The target was a DUF7848 domain-containing protein from Streptomyces. Its site combined strands bearing hydrophobic and charged side chains with two loops, one built of small residues and the other rich in acids.

Target sequence: MTIRSVIRMADWTIKGDRTPGASGPVYEVECTTCLEASDADERPRPPEDWALRHTGHNPGHRGYRAIITSFLRVTPAPGNPLHQEAP

Starting antibody Fv: VH: QVQLVQSGAEVKKPGSSVKVSCKASGGTSNFYVISWVRQAPGQGLEYLGEVNHMDGKTNYNKKFKGRVTITADKSTSTAYMELSSLRSEDTAVYYCARSLLSAHYRGVSLTYWGQGTMVTVSS VL: DVVMTQSPLSLPVTLGQPASISCRSSQSLLHSNGKNYLNWFQQRPGQSPRRLIYKASNLSSGVPDRFSGSGSGTDFTLKISRVEAEDVGVYYCMQNVQFPRTFGQGTKLEIK

In silico complex, binder last:
């Protein structure tokens, strides 16, 4: 049994990636009637503003899919042999 | 808001190389592409290539025959474009531009542009 | 490479009058997802390009609504309903369907 085999049976945690170089979320919305979509934005409000304007120009287009791209990282939990790794 | 600030103007001799930097600030996402576009004096726009900031994957316009190298440094949010074997026809303003990547389509939209870097190649 | 052809290349316009710029591509810009990947850019004298329109008809944030885009497939149009002094500059279309991205030759808009 190698150290890699022991790691297969160990505990892990998952959370938002806060390491250096990690990305904050990206936001977009898509009209479910015509499939037009907002531009992607780092802030949630501009895609929402696009949707409001889109409905204003197309009053029958009321439903939207919100799309959020976020980034996660898996790290060793306490009791995992790799827990002593840098964050 | 998002800003792209490029390195200063350069004067180069034929046969040498130039490396232009493009630092992104004011944003929270690293899920983007940096593109490089140039404009010779009095001429239109020409696409050089692009780099995915997160994974470092590149794509180069074959017109430049391997003379272009584009890199990204995630720790400083800076992209670089290096053009080698310079010729007088490489005299141009070089722009970087940023495109956030959509979950569904990874095409580049060139939403934000840097201020441009004048590169002059004189013999 | 996809060839982008703009017309006219020079466009003198009287203030307050409409302007129209055509862009034609050598291949369809209609993606299998039903969207046309054609962008329009404005470059004012001495400035960097600025995106006006994305996906043929979507107005970028902060762009006045006197600008509009239309078209599909291979033929696209940028319209300015009432030209203002700050609209002087060069306008470029760009295809974003395949690499390398390619631009039209540019249309220089001038006030008569």
């Amino acid at each position: 049994m190698t150290i890699r085999s022991v790691i297969r049976m160990a505990d892990w945690t998952i959370k938002g990636d806060r390491t250096p170089g990690a990305s904050g979320p990206v936001y977009e919305v898509e009209c479910t009637t015509c499939l037009e979509a907002s531009d992607a934005d780092e802030r949630p409000r501009p895609p929402e503003d696009w949707a409001l304007r889109h409905t204003g120009h197309n009053p029958g287009h009321r439903g939207y899919r919100a799309i959020i791209t976020s980034f996660l990282r898996v790290t060793p939990a306490p009791g995992n042999p790799l827990h002593q790794e840098a964050p | 808001q998002v800003q792209l600030v490029q390195s200063g103007a350069e004067v180069k001799k034929p046969g040498s190389s130039v490396k232009v930097s493009c630092k992104a600030s004011g944003g929270t996402s690293n899920f983007y592409v940096i593109s490089w576009v140039r404009q010779a004096p009095g001429q239109g726009l020409e696409y050089l290539g692009e780099v995915n900031h997160m994974d470092g994957k590149t794509n180069y316009n074959k017109k430049f025959k391997g003379r272009v190298t584009i890199t990204a440094d995630k720790s400083t949010s800076t992209a670089y474009m290096e053009l080698s074997s310079l010729r007088s026809e490489d005299t141009a303003v070089y722009y970087c531009a940023r495109s956030l990547l959509s979950a569904h389509y990874r095409g580049v939209s060139l939403t934000y542009w840097g201020q441009g870097t004048m590169v002059t190649v004189s013999s | 490479d996809v060839v982008m052809t703009q017309s006219p290349l020079s466009l003198p316009v009287t203030l307050g009058q409409p302007a129209s710029i055509s862009c034609r591509s050598s291949q369809s810009l209609l993606h299998s997802n039903g969207k046309n990947y054609l962008n329009w850019f404005q470059q004012r004298p001495g400035q960097s390009p600025r995106r006006l329109i994305y996906k043929a008809s979507n107005l970028s944030s902060g762009v006045p609504d006197r600008f509009s885009g239309s078209g599909s497939g291979t033929d696209f149009t940028l319209k300015i309903s009432r030209v203002e002094a700050e609209d002087v500059g060069v306008y470029y279309c760009m295809q974003n369907v395949q690499f390398p991205r390619t631009f039209g030759q540019g249309t220089k808009l001038e006030i008569k």

All structures and binding outcomes here were computed, not measured. Numbering is sequential along each chain. Binder residues are marked VH or VL, and unmarked residues belong to the target.

Mutant 1 changed VH asparagine 30 to glutamate and VH arginine 98 to threonine. Against the starting design, it was predicted to be a far poorer binder. VH Asn30 in CDR-H1 had hydrogen-bonded to the Gly21 and Ala22 backbone, and VH Arg98 in CDR-H3 had formed a salt bridge with Glu42. The mutant could not be placed reliably, but either loss, or added negative charge near an acidic site, may have hurt.

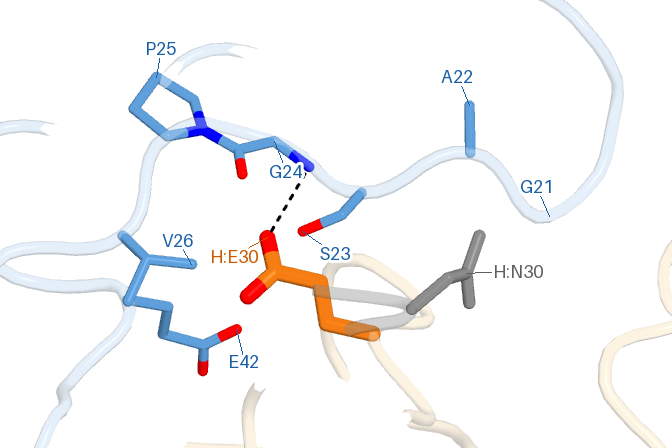
VH asparagine 30 to glutamate near Gly21, Ala22 and Ser23, with the old side chain gray, the new one orange and target residues blue. Each close-up shows one of several predicted models, with close polar atoms joined by dashes; a bond that most other predictions lack is treated as absent in the text.

Mutant 2, with VH valine 33 to tyrosine and VL lysine 35 to arginine, was predicted to associate about as readily as the start. VH position 33 made no lasting contact either way. In CDR-L1, VL Arg35 kept the hydrogen bond to the Leu35 backbone and added a salt bridge with Glu30, without evident benefit. Neither mutation was kept.

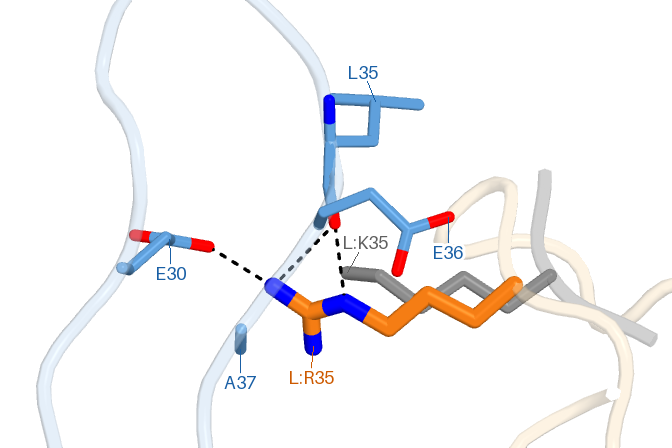
VL lysine 35 to arginine, with Glu30, Leu35 and Glu36.

Where mutant 3 changed VH glycine 27 to isoleucine, VH leucine 100 to arginine and VH histidine 104 to isoleucine, predicted affinity fell sharply. VH Gly27 had grazed Glu42, VH Leu100 had rested against Ala40, Asp41 and Glu42, and VH His104 against Ile67. Larger side chains may have crowded the acidic loop, but no dependable structure emerged and no single mutation could be blamed.

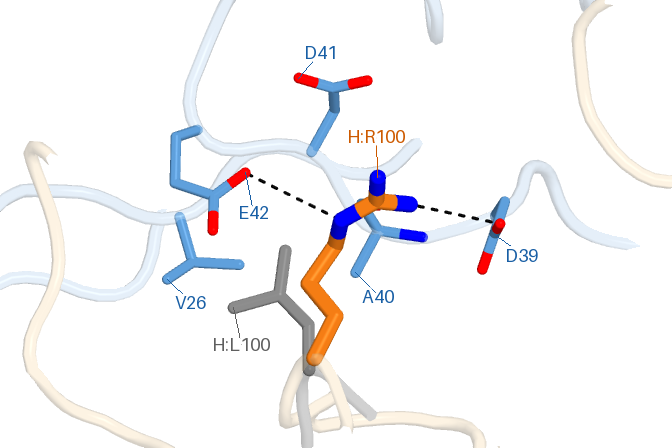
VH leucine 100 to arginine, with Ala40, Asp41 and Glu42.

Mutant 4 carried VH threonine 28 to arginine, VH serine 102 to asparagine and VL lysine 35 to valine; computed affinity decreased relative to the start. VH Arg28 preserved the backbone bonds to Gly24 and Glu42 and added a bond to the latter. However, VH Asn102 lost serine's hydrogen bond to Glu28, and VL Val35 no longer reached Leu35. These polar losses plausibly outweighed the gain.

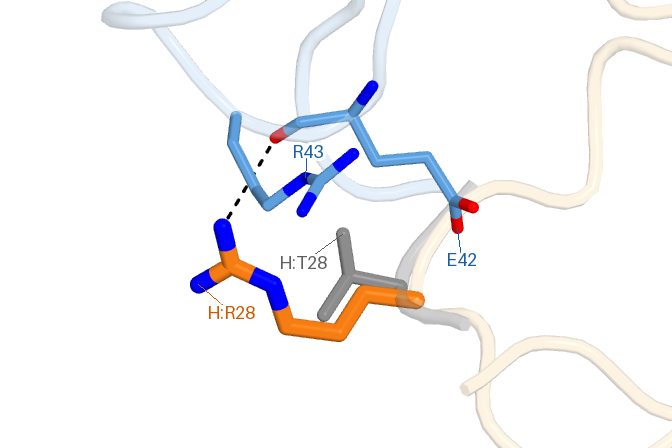
VH threonine 28 to arginine, with Glu42 and Arg43.

Mutant 5 changed VL tyrosine 54 to tryptophan, in the framework. Against the start, it was predicted to be a better binder. Tyrosine had lain against Asp39 and bonded to its backbone, whereas the broader indole gave up that bond and covered both Ser38 and Asp39. Elsewhere, VH His104 gained a hydrogen bond to Glu28 and VL Lys55 a salt bridge with Glu36, while VL Lys35 released Leu35. The benefit may therefore have been partly indirect. This became the best design so far.

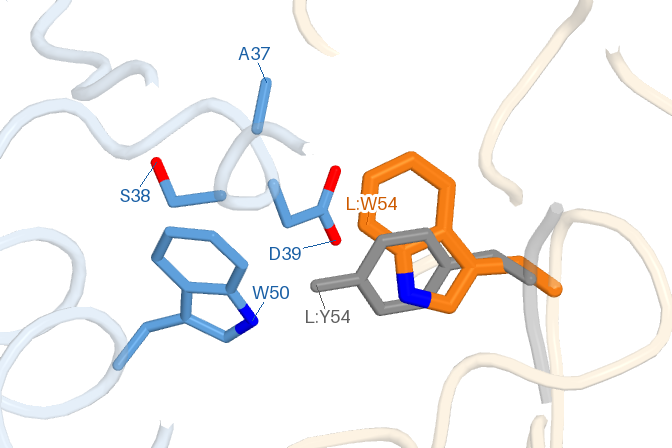
VL tyrosine 54 to tryptophan, with Ser38, Asp39 and Trp50.

Mutant 6, with VH asparagine 52 to aspartate and VL tryptophan 54 to tyrosine, was expected to associate less readily than the best design so far. VH position 52 had no stable contact in either form. VL Tyr54 recovered its Asp39 bond and VL Asn58 bonded to Trp50, but the Glu28 and Glu36 interactions gained with tryptophan disappeared. The reversion was thus the likelier cause.

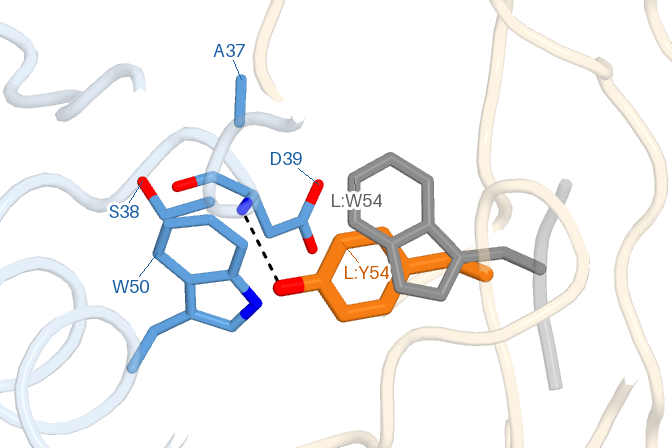
VL tryptophan 54 to tyrosine, with Ser38, Asp39 and Trp50.

Where mutant 7 changed VL asparagine 58 to isoleucine, modelled affinity was essentially preserved. This CDR-L2 residue exchanged a hydrogen bond to Glu36 for nonpolar contact with the same residue, suggesting that the bond was replaceable. Asparagine was retained.

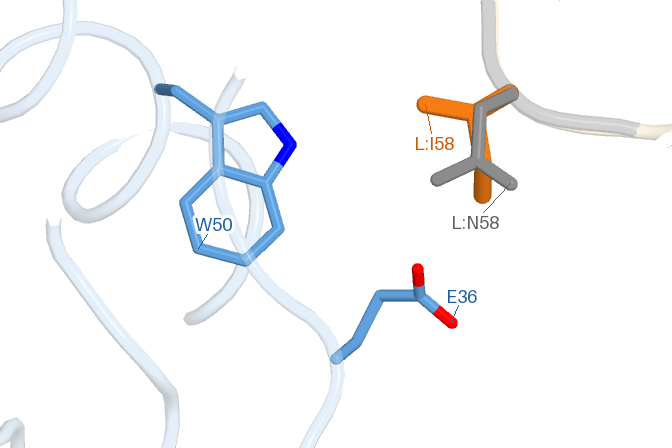
VL asparagine 58 to isoleucine, with Glu36 and Trp50.

Mutant 8 carried VH asparagine 30 to phenylalanine and VL lysine 35 to arginine; predicted affinity roughly matched the best design so far. The ring lay along Gly21, Ala22 and Ser23 in place of the side-chain hydrogen bonds, and the backbone bond to Ser23 survived. VL Arg35 moved a salt bridge from Glu36 to Geu-free contact with Glu30 and bonded to the Leu35 backbone. The exchanges apparently balanced, and neither was kept.

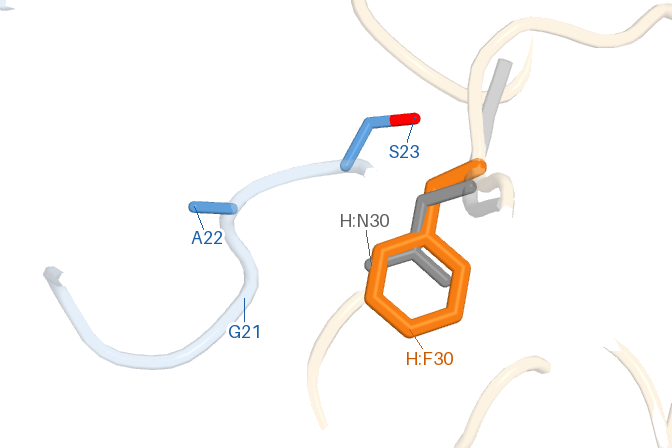
VH asparagine 30 to phenylalanine, with Gly21, Ala22 and Ser23.

Mutant 9 changed VH alanine 103 to glutamine and VH histidine 104 to arginine, both in CDR-H3. Against the best design so far, it was predicted to bind better. VH Gln103 kept alanine's backbone bond to Glu28, and its longer side chain met Ile67 and hydrogen-bonded to Thr69. VH Arg104, like histidine, contacted Glu30, Ala37 and Ile67, but it bonded to Glu28 through its backbone and added a salt bridge with Glu30, despite lying near the positive Arg65. Both mutations were carried forward, their separate shares unresolved.

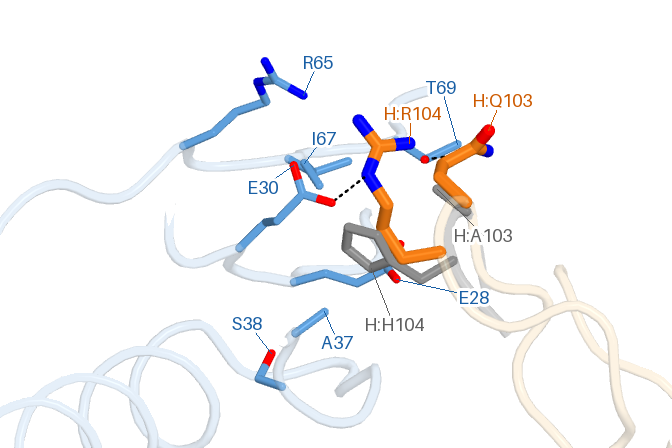
VH alanine 103 to glutamine and VH histidine 104 to arginine, with Glu28, Glu30, Arg65, Ile67 and Thr69.

Mutant 10, with VH arginine 104 to glutamate, was predicted to associate less readily than the best design so far. The reversed charge formed a salt bridge with Arg65 but now faced the like-charged Glu30, and VH Gln103 lost its bond to Thr69. Pairing with Glu30 appeared to be worth more here than pairing with Arg65.

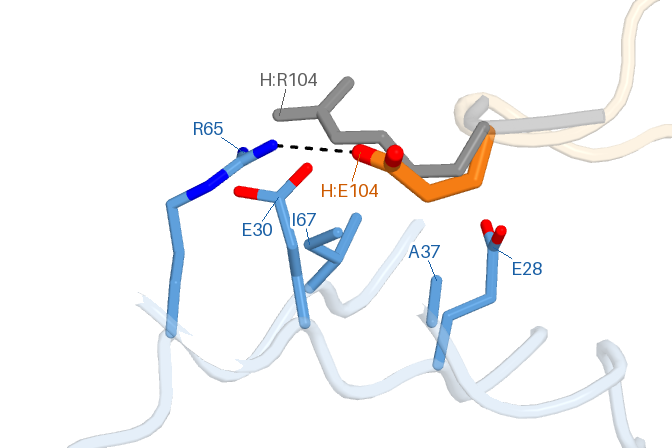
VH arginine 104 to glutamate, with Glu28, Glu30 and Arg65.

Where mutant 11 changed VH valine 108 to alanine, computed affinity held about level. Neither side chain at this CDR-H3 position engaged the target persistently. VH Arg104 lost its backbone bond to Glu28 at no apparent cost. The mutation was not adopted.

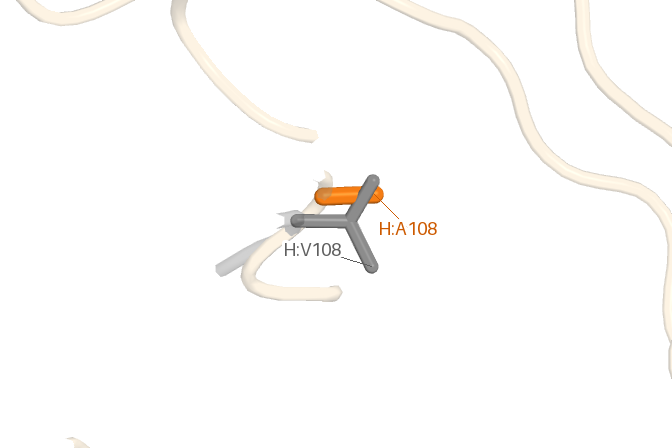
VH valine 108 to alanine, with no target residue close enough to draw.

Mutant 12 carried VH glycine 56 to leucine and VH valine 108 to alanine; predicted affinity was similar to that of the best design so far. Like the glycine it replaced in CDR-H2, leucine found no regular partner on the target, and neither did the alanine. The same Glu28 backbone bond was lost, and both mutations were set aside.

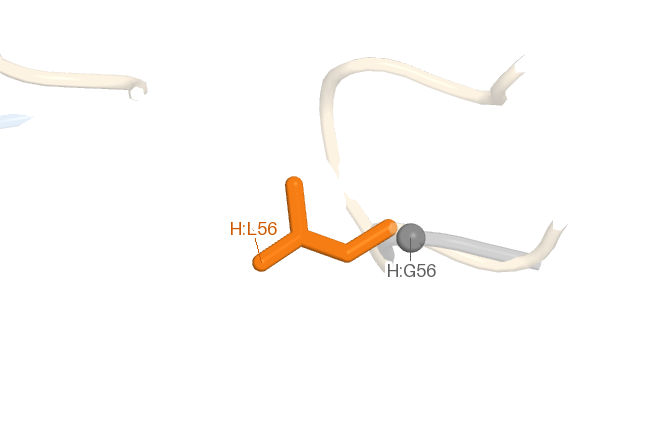
VH glycine 56 to leucine, with no target residue within drawing range.

Mutant 13 changed VL arginine 101 to proline. Against the best design so far, it was predicted to leave binding about unchanged. This CDR-L3 position lacked sustained target contact before and after, which may explain its tolerance of so different a residue. VH Lys74 gained contact with Gly21, but the mutation was not retained.

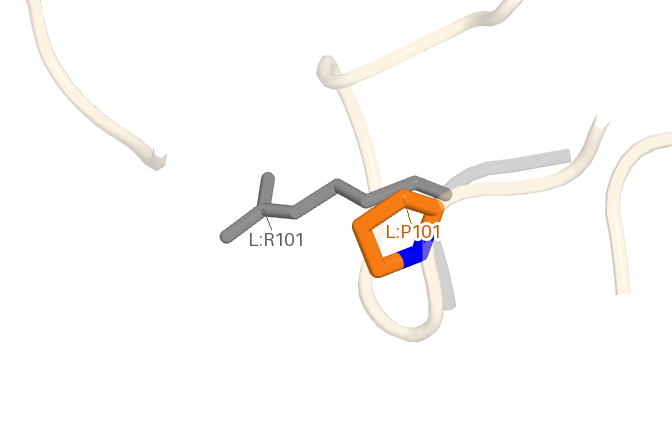
VL arginine 101 to proline, with no target residue near enough to show.

Mutant 14 combined VH leucine 101 to lysine, VH tyrosine 112 to arginine and VL leucine 29 to valine, and was predicted to associate more readily than the best design so far. The contacts did not explain this. VH Lys101 only brushed Val26, as leucine had, and Ala40. VH Arg112 put a like charge near Arg43, which tyrosine had grazed, and VL position 29 stayed out of steady contact. Elsewhere, VH Asn30 gained contact with Ala22, VH Leu100 left Val26, and VH Arg104 lost its Glu28 backbone bond. Extra positive charge may have suited the acidic site overall. All three mutations were kept.

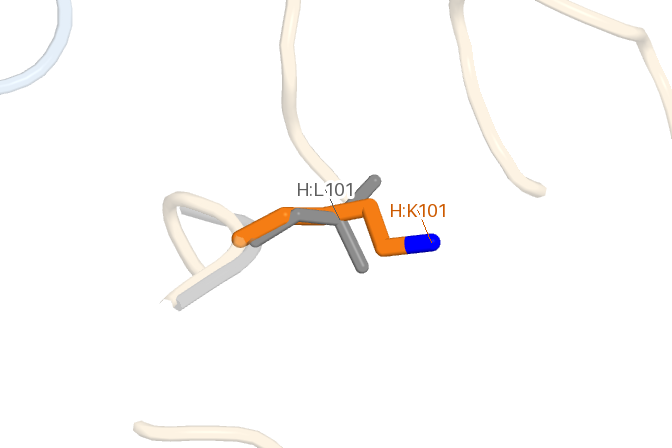
VH leucine 101 to lysine, with no target residue close enough to draw.

Where mutant 15 changed VH arginine 104 to histidine and VL tryptophan 54 to tyrosine, predicted affinity fell. VH His104 hydrogen-bonded to Glu28 and Glu30 but lacked the salt bridge, VL Tyr54 covered Asp39 without Ser38, and VH Gln103 lost its Thr69 bond. This agreed with the earlier results at both positions, although their effects were not separated here.

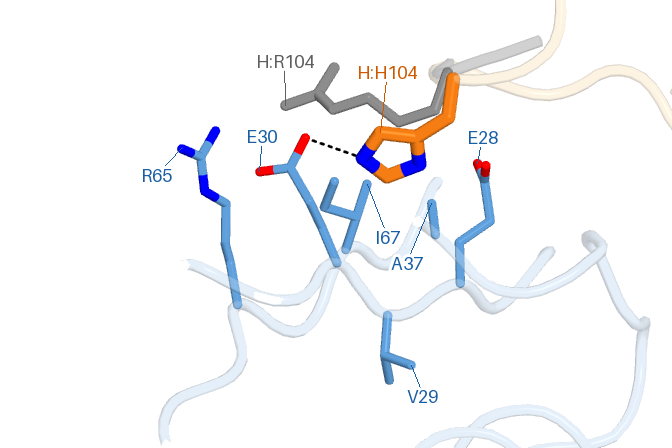
VH arginine 104 to histidine, with Glu28, Glu30, Ala37 and Ile67.

The best design overall was mutant 14, predicted to bind far better than the start. It differed by VH Lys101, VH Gln103, VH Arg104, VH Arg112, VL Val29 and VL Trp54.

Final sequence: VH: QVQLVQSGAEVKKPGSSVKVSCKASGGTSNFYVISWVRQAPGQGLEYLGEVNHMDGKTNYNKKFKGRVTITADKSTSTAYMELSSLRSEDTAVYYCARSLKSQRYRGVSLTRWGQGTMVTVSS VL: DVVMTQSPLSLPVTLGQPASISCRSSQSVLHSNGKNYLNWFQQRPGQSPRRLIWKASNLSSGVPDRFSGSGSGTDFTLKISRVEAEDVGVYYCMQNVQFPRTFGQGTKLEIK

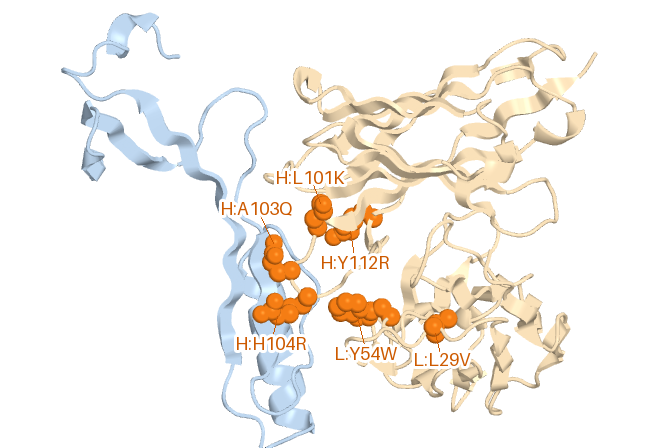
The final complex, with the target pale blue, the binder pale orange and side chains that differ from the start as orange spheres.

The predictions favored a binder that met the target's acids with positive or hydrogen-bonding groups: VH Arg98 at Glu42, VH Ser102 at Glu28, VH Arg104 at Glu30, VL Arg51 at Asp39, and VL Lys35 and VL Lys55 at Glu36. They preferred tryptophan over tyrosine at VL position 54 and, alongside VH Arg104, a long polar side chain at VH position 103 to reach Thr69. CDR-H1 held the Gly21 to Gly24 loop largely through backbone bonds. VH Phe31 and VH Met54, never varied, supplied hydrophobic cover around Phe71, while VH Leu100 lay against the acidic loop.

The predictions disfavored glutamate at VH position 104 and combinations that replaced VH Arg98, VH Leu100 or VH Ser102. An additional salt bridge did not by itself ensure better predicted binding.